# Side-chain changes in a minibinder against Pedobacter DinB

The binder covered a patch of the damage-inducible protein DinB, from an unclassified Pedobacter, where leucines from two helical stretches and a loop lay among charged side chains. The 93-residue minibinder faced this surface with its N-terminal loop, helix 1 and helix 3.

Target sequence, possibly one domain of the protein: MTEKEITDYTKVADQYIIAIFNQSTVAQPEAAQLFSHVLNAQHIWGKRMLGLRPLYGVWELHSQEDFNKISEENFKLIYLALSETTSDQVIYYHNSKGIRYENRVDEILLHLFNHSTYHRGQVVTLLKKAGFEPPVTDYIILKRDQLL

Starting binder: MSELFKQLKSLNQQAHQEFPERLEKGELDKEEAKELMKEYKKKAIEIYEENIKDADDEDSEKFKTTFEHFIEDMKNFYEDILKLIDEKEGKNQ

Modelled complex:
């Protein structure tokens, strides 16, 4: 499994969710809060992999109209980080309380994939209840259909 | 790791060390902080310009993105330094 492949999947799967937010004329505040959380994590870990300080808090709220821009910036950042690191490189960082931690790049990328997948399920459930058609974002289906 | 990234990371680490050190020693007011940040920003620009000079299109976009992230970090760090200077001056008023 390549780090690029997992990153590409996460980006494409998130784009399907963003498309639903873009077609909505009514605010979806609960879903938007969860998707903001997905975007924040991507930004935070992308910055950490580069040794830079995050700009967003873990629960910072973004407007739905900004989701596509933030997602594009996040994946640009993550691809940059992949180009400047190796899978087994250890990343040192501090949490919001100033406590020092470390994780390998491959652990961070697994976390980002898992984190987005987990919350994307929650977001889809909320959007389905609001009347939107849930997208098909199963990895194997997107791969099989050459959408990755 | 690209040479641009190594050079910008090293410069940024120097800034993150020097500003707090001078502030702790009481050797950094707002005007001194402004001039010191201008010096760091100038060095970052020089690093960027030297590396972009012969870069192809793919490397040029990567280098631009890298440079923008480091400049953003320096600007936000500078804002934090200004707040710390204000807090010290506010306590003396």
């Amino acid at each position: 499994m390549t780090e690029k492949e997992i990153t590409d999947y996460t980006k494409v799967a998130d784009q399907y969710i963003i498309a639903i937010f873009n077609q909505s004329t009514v605010a979806q505040p609960e879903a938007a809060q969860l998707f903001s959380h997905v975007l924040n994590a991507q930004h935070i870990w992308g910055k950490r992999m580069l040794g830079l300080r995050p700009l967003y808090g873990v629960w910072e709220l973004h407007s739905q109209e900004d989701f596509n821009k933030i997602s594009e910036e996040n994946f640009k950042l993550i691809y940059l980080a992949l180009s400047e690191t190796t899978s087994d490189q250890v990343i040192y960082y501090h949490n919001s309380k100033g406590i020092r931690y470390e994780n390998r790049v491959d652990e961070i990328l697994l976390h980002l994939f898992n984190h987005s997948t987990y919350h994307r399920g929650q977001v889809v459930t909320l959007l389905k209840k609001a009347g939107f058609e849930p997208p098909v974002t199963d990895y194997i289906i997107l791969k099989r259909d050459q959408l990755l | 790791m690209s040479e641009l990234f190594k050079q910008l990371k090293s410069l940024n680490q120097q800034a993150h060390q020097e500003f707090p050190e001078r502030l702790e020693k009481g050797e950094l007011d707002k005007e001194e902080a402004k001039e010191l940040m201008k010096e760091y920003k100038k060095k970052a620009i020089e690093i960027y310009e030297e590396n972009i000079k012969d870069a192809d299109d793919e490397d040029s976009e990567k280098f631009k993105t890298t440079f923008e992230h480091f400049i953003e970090d320096m600007k936000n760090f500078y804002e934090d330094i200004l707040k710390l200077i204000d807090e010290k001056e506010g306590k003396n008023q």

All structures and binding effects described here were computed, and none was measured. Each variant was made from the parent sequence, meaning the best design up to that point.

## D73G

Binder D73, in helix 3, lay against target L52 and held target R53 through a salt bridge and a hydrogen bond to its backbone. With glycine there, predicted affinity fell sharply, and the change was discarded. The binder could no longer be placed reliably, probably because glycine removed those contacts and loosened the helix.

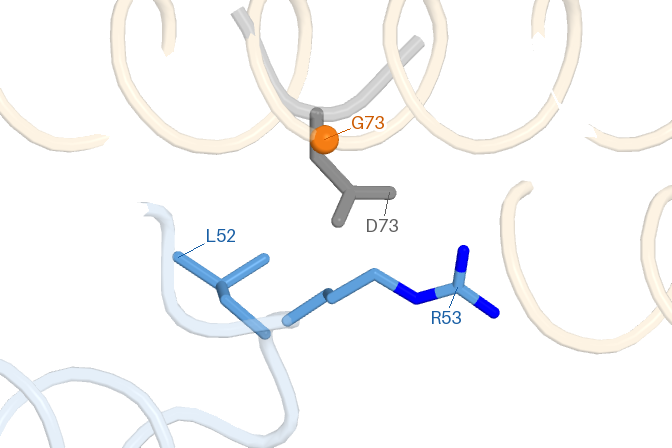
D73G, with the old side chain in gray, the new residue in orange and target L52 and R53 in blue. Each close-up shows one of several predicted models, with close polar atoms joined by dashes; the text counts only contacts that most of the models share.

## E61D, E72W and F77W

In helix 3, E61 paired with target K76, E72 paired with target K47 and touched L55, and F77 grazed target R53. Together the changes were predicted to be harmless but no better, so the parent sequence stayed. D61 preserved its salt bridge, W72 retained only L55, and W77 remained peripheral. Binder T65 gained contact with target L80, while binder K62 lost its hydrogen bond to S83.

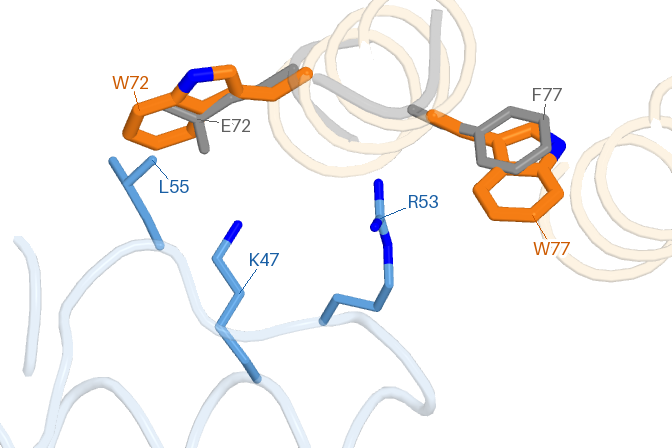
E72W and F77W beside target K47, R53 and L55.

## D80Q

D80 in helix 3 formed another salt bridge with target R53. Glutamine left predicted affinity about level and was not adopted. It made no lasting target contact, suggesting that this bridge contributed little.

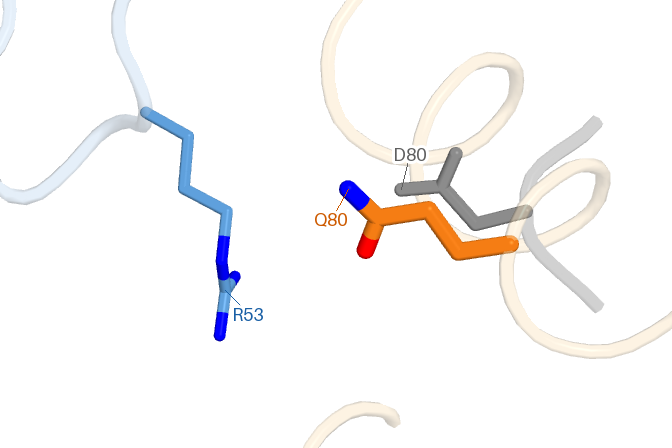
D80Q and target R53.

## F5K and H16Y

Both changes were in helix 1, where F5 rested on target L50 and E84, and H16 on target R53. The variant was predicted to bind far more weakly and was dropped. No dependable binding arrangement emerged. A charged lysine may have suited the L50 surface poorly, although its effect could not be separated from the tyrosine's.

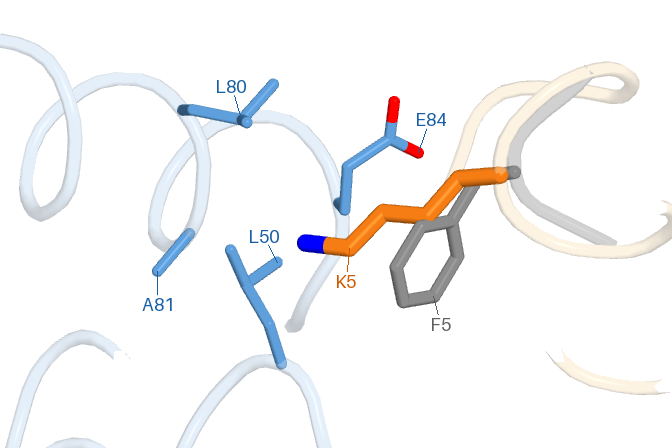
F5K, overlaid on the parent's pose, with target L50, L80, A81 and E84.

## S2T and N76S

S2, in the N-terminal loop, made backbone and side-chain hydrogen bonds to target E84, while N76 in helix 3 only brushed target R53 and L55. Predicted affinity rose, and this variant became the parent sequence. T2 kept both bonds and also packed against E84, whereas S76 stayed marginal. Threonine's extra methyl group offered a plausible explanation, but neither change was tested alone.

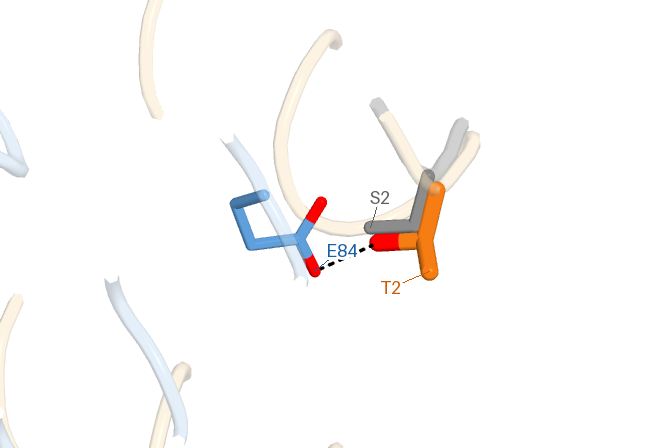
S2T next to target E84.

## D80S

Serine replaced the helix 3 aspartate that paired with target R53. There was no appreciable predicted gain or loss, and D80 was retained. Like glutamine, serine found no stable partner, again implying a dispensable salt bridge.

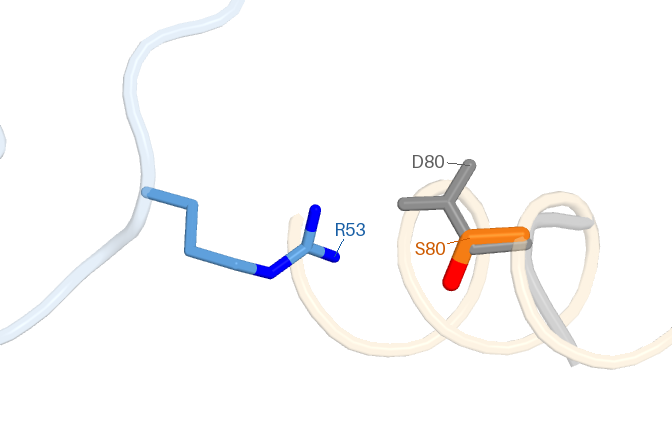
D80S with target R53.

## E72Q

E72 in helix 3 formed a salt bridge with target K47 and leaned on L55. The variant was predicted to bind about as tightly as the parent sequence, which was kept. Q72 hydrogen-bonded to K47 and still reached L55, so a neutral side chain of similar length appeared sufficient.

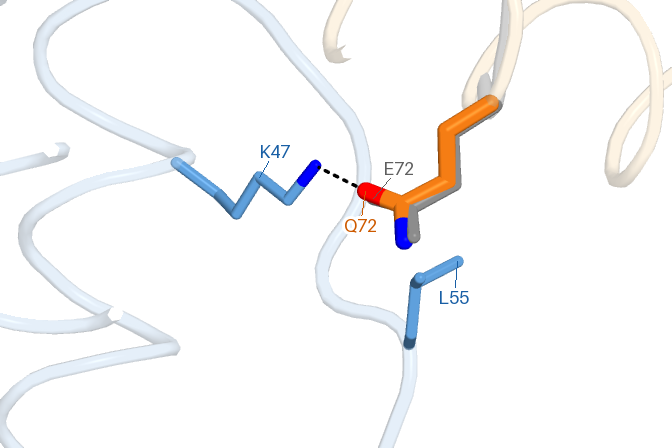
E72Q near target K47 and L55.

## M1Q, H16N and T65I

The binder's terminal M1 scarcely reached target E84, H16 in helix 1 contacted target R53, and T65 in helix 3 contacted target K76. The combination brought a predicted gain and was carried forward. Q1 packed against E84 and hydrogen-bonded to its backbone, N16 hydrogen-bonded to R53, and I65 only skimmed target K76 and L80.

Binder D73 regained a salt bridge to R53 that had lapsed in the parent's model, while binder E61 and D80 lost their bridges. The new hydrogen bonds may have outweighed those losses, though no single change could be credited.

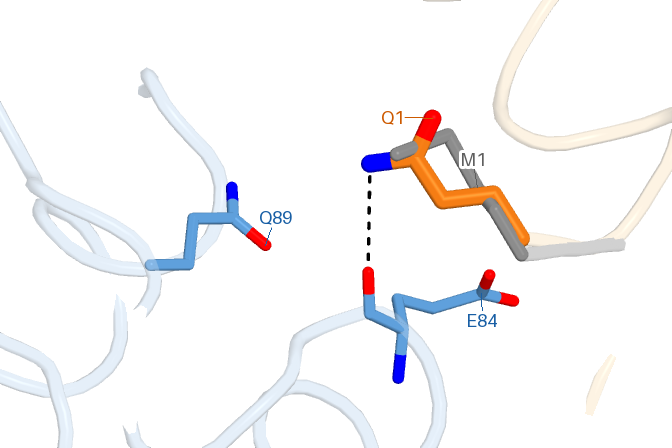
M1Q beside target E84 and Q89.

## F70Q

The ring of F70, in helix 3, sat against target L52. Glutamine was predicted to be harmful and was rejected. Q70 hardly reached L52, and although binder H69 now contacted that leucine, it apparently could not replace the lost nonpolar surface.

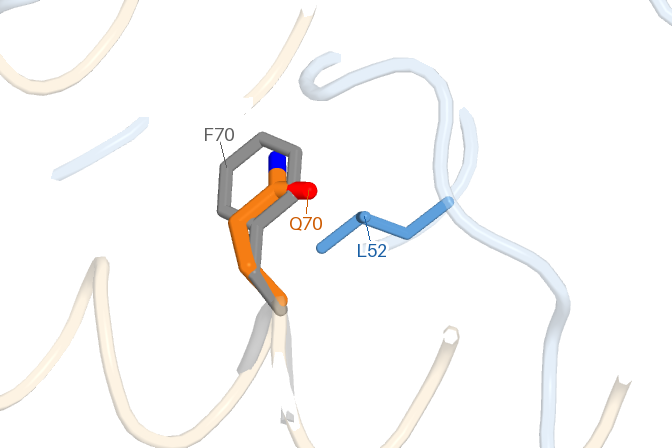
F70Q and target L52.

## D73E

This change added one methylene to the helix 3 aspartate that engaged target L52 and R53. Predicted affinity fell, so aspartate stayed. E73 kept every interaction and added packing against R53. Binder H69 also gained packing against target K47 and L52, and binder D80 recovered its bridge to R53. The contacts therefore did not explain the loss, though the longer side chain may have been costlier to hold in place.

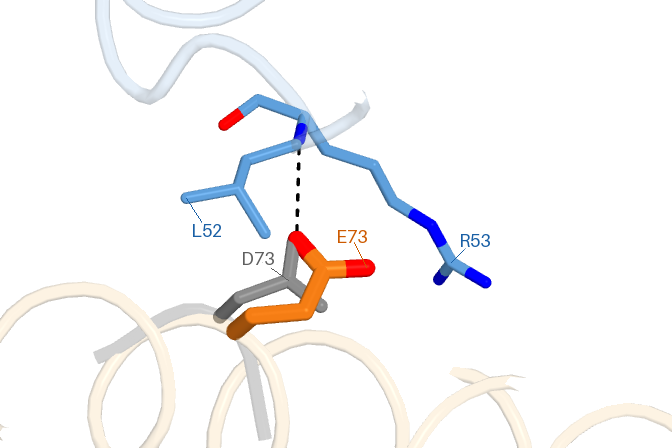
D73E with target L52 and R53.

## F5V

F5 in helix 1 spanned target L50 and E84. The valine variant was predicted to bind more weakly and was set aside. V5 reached only E84, and binder Q1 lost its hold on that residue. Valine, though hydrophobic, seemed too short to cover L50.

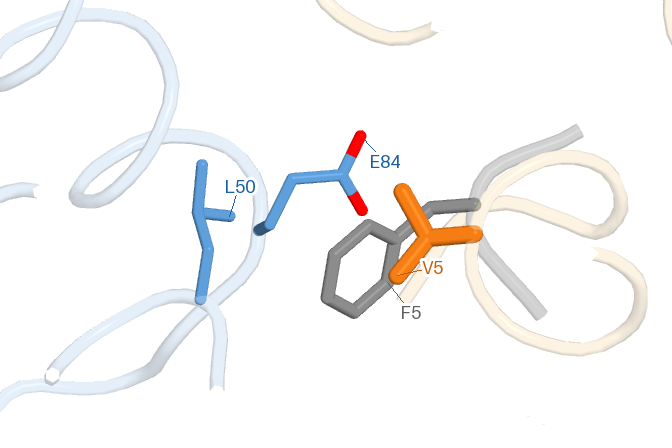
F5V near target L50 and E84.

## T2N and K62L

T2 in the terminal loop hydrogen-bonded to and packed against target E84. K62 in helix 3 lay along target L80 and E84, with a hydrogen bond to S83 and a salt bridge to E84. Replacing both caused a large predicted loss, and neither change was kept. N2 retained only the backbone hydrogen bond, and L62 made just glancing contact with L80 and S83. Dismantling the polar network around E84 from two sides was the likely cause.

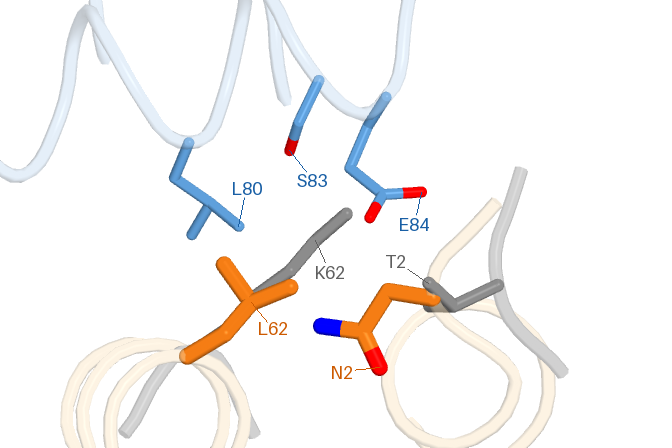
K62L and T2N with target L80, S83 and E84.

## N12Y, F70R and E72D

N12 in helix 1 lightly touched target G51, L52 and R53. In helix 3, F70 covered target L52, and E72 engaged target K47 and L55. Predicted affinity fell steeply, leaving the parent sequence in place. Y12 only grazed R53, R70 still lay on L52, and D72 had no persistent contact.

Binder N16 and K62 lost their hydrogen bonds, and K62 its packing against target E84, while binder I65, H69 and D80 gained contacts. A charge beside L52 and the shorter reach of D72 may both have contributed, but the three changes were not separated.

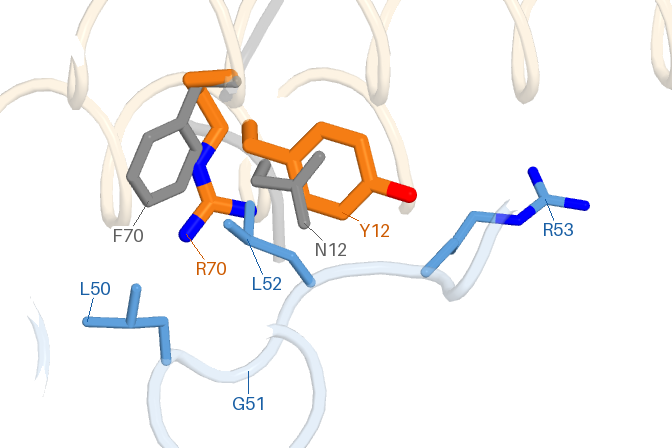
F70R and N12Y beside target L50, G51, L52 and R53.

## F5R, T66M and E72W

F5 in helix 1 contacted target L50 and E84. In helix 3, T66 just reached target L80, and E72 met target K47 and L55. This set was predicted to be very harmful and was discarded. The complex was too uncertain for contacts to be assigned. Because E72W had been tolerated in another combination, suspicion fell on the charge at position 5 or the longer side chain at 66.

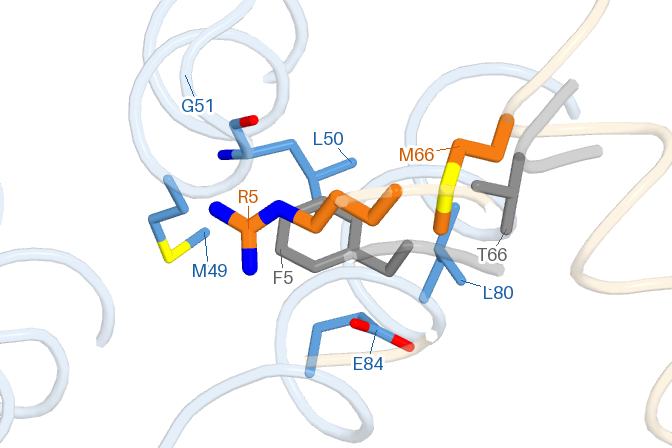
F5R and T66M, overlaid on the parent's pose, with target M49, L50, G51, L80 and E84.

## Q1V

Q1, at the binder's N terminus, touched target E84 and hydrogen-bonded to its backbone. Valine was predicted to be harmless, but offered no advantage and was not adopted. It kept the packing without the hydrogen bond, which suggested that this bond mattered little.

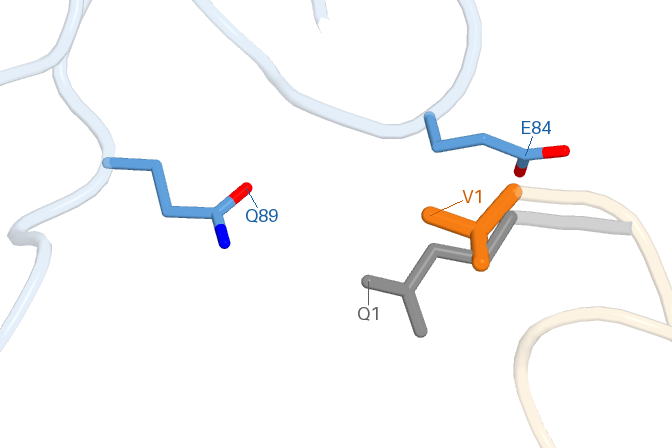
Q1V near target E84 and Q89.

## H69F

H69 in helix 3 hydrogen-bonded to target K47 and rested on L77. With phenylalanine, the binder was predicted to bind more tightly, and the change was kept. F69 gave up the hydrogen bond and nestled against target K76 and L77. A nonpolar ring probably suited the leucine and the lysine's aliphatic stem better than histidine had.

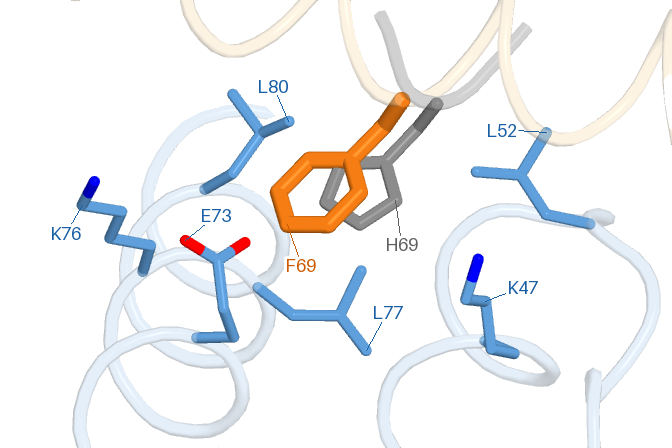
H69F among target K47, L52, E73, K76, L77 and L80.

## The resulting design

The best design combined M1Q, S2T, H16N, T65I, H69F and N76S. It was predicted to bind far more tightly than the starting binder, and its interface was modelled with confidence.

Final binder: QTELFKQLKSLNQQANQEFPERLEKGELDKEEAKELMKEYKKKAIEIYEENIKDADDEDSEKFKITFEFFIEDMKSFYEDILKLIDEKEGKNQ

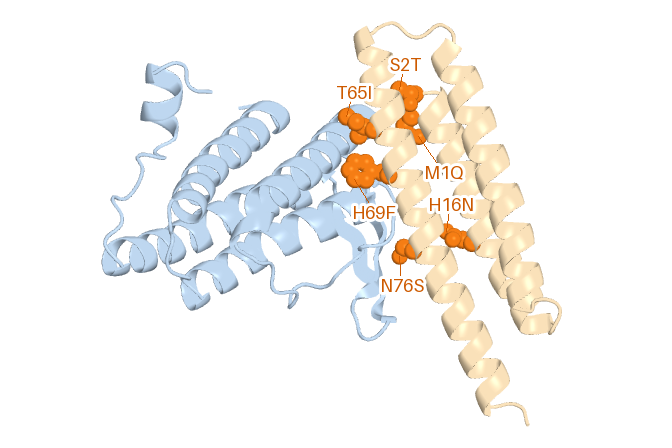
The whole final complex, with the target in pale blue, the binder in pale orange and side chains that differ from the start as orange spheres.

## What the predictions favored

The predictions favored large nonpolar rings over the target's leucines: binder F5 on L50, F70 on L52, and F69 on L77 and neighboring K76. Polar anchors accompanied them. At binder position 73, aspartate bonded to the backbone of target R53 was preferred to glutamate and, by far, to glycine. Around target S83 and E84, the favored pairing was binder T2 with K62, although that evidence came from combined changes.

Binder positions 1 and 80 were permissive, and position 72 did not need a charge. The changes to avoid were shrinking F5, making F70 polar, removing or lengthening the D73 side chain, and disrupting T2 and K62 together. Every combination that put a positive charge at binder position 5 or 70 also brought a large predicted loss.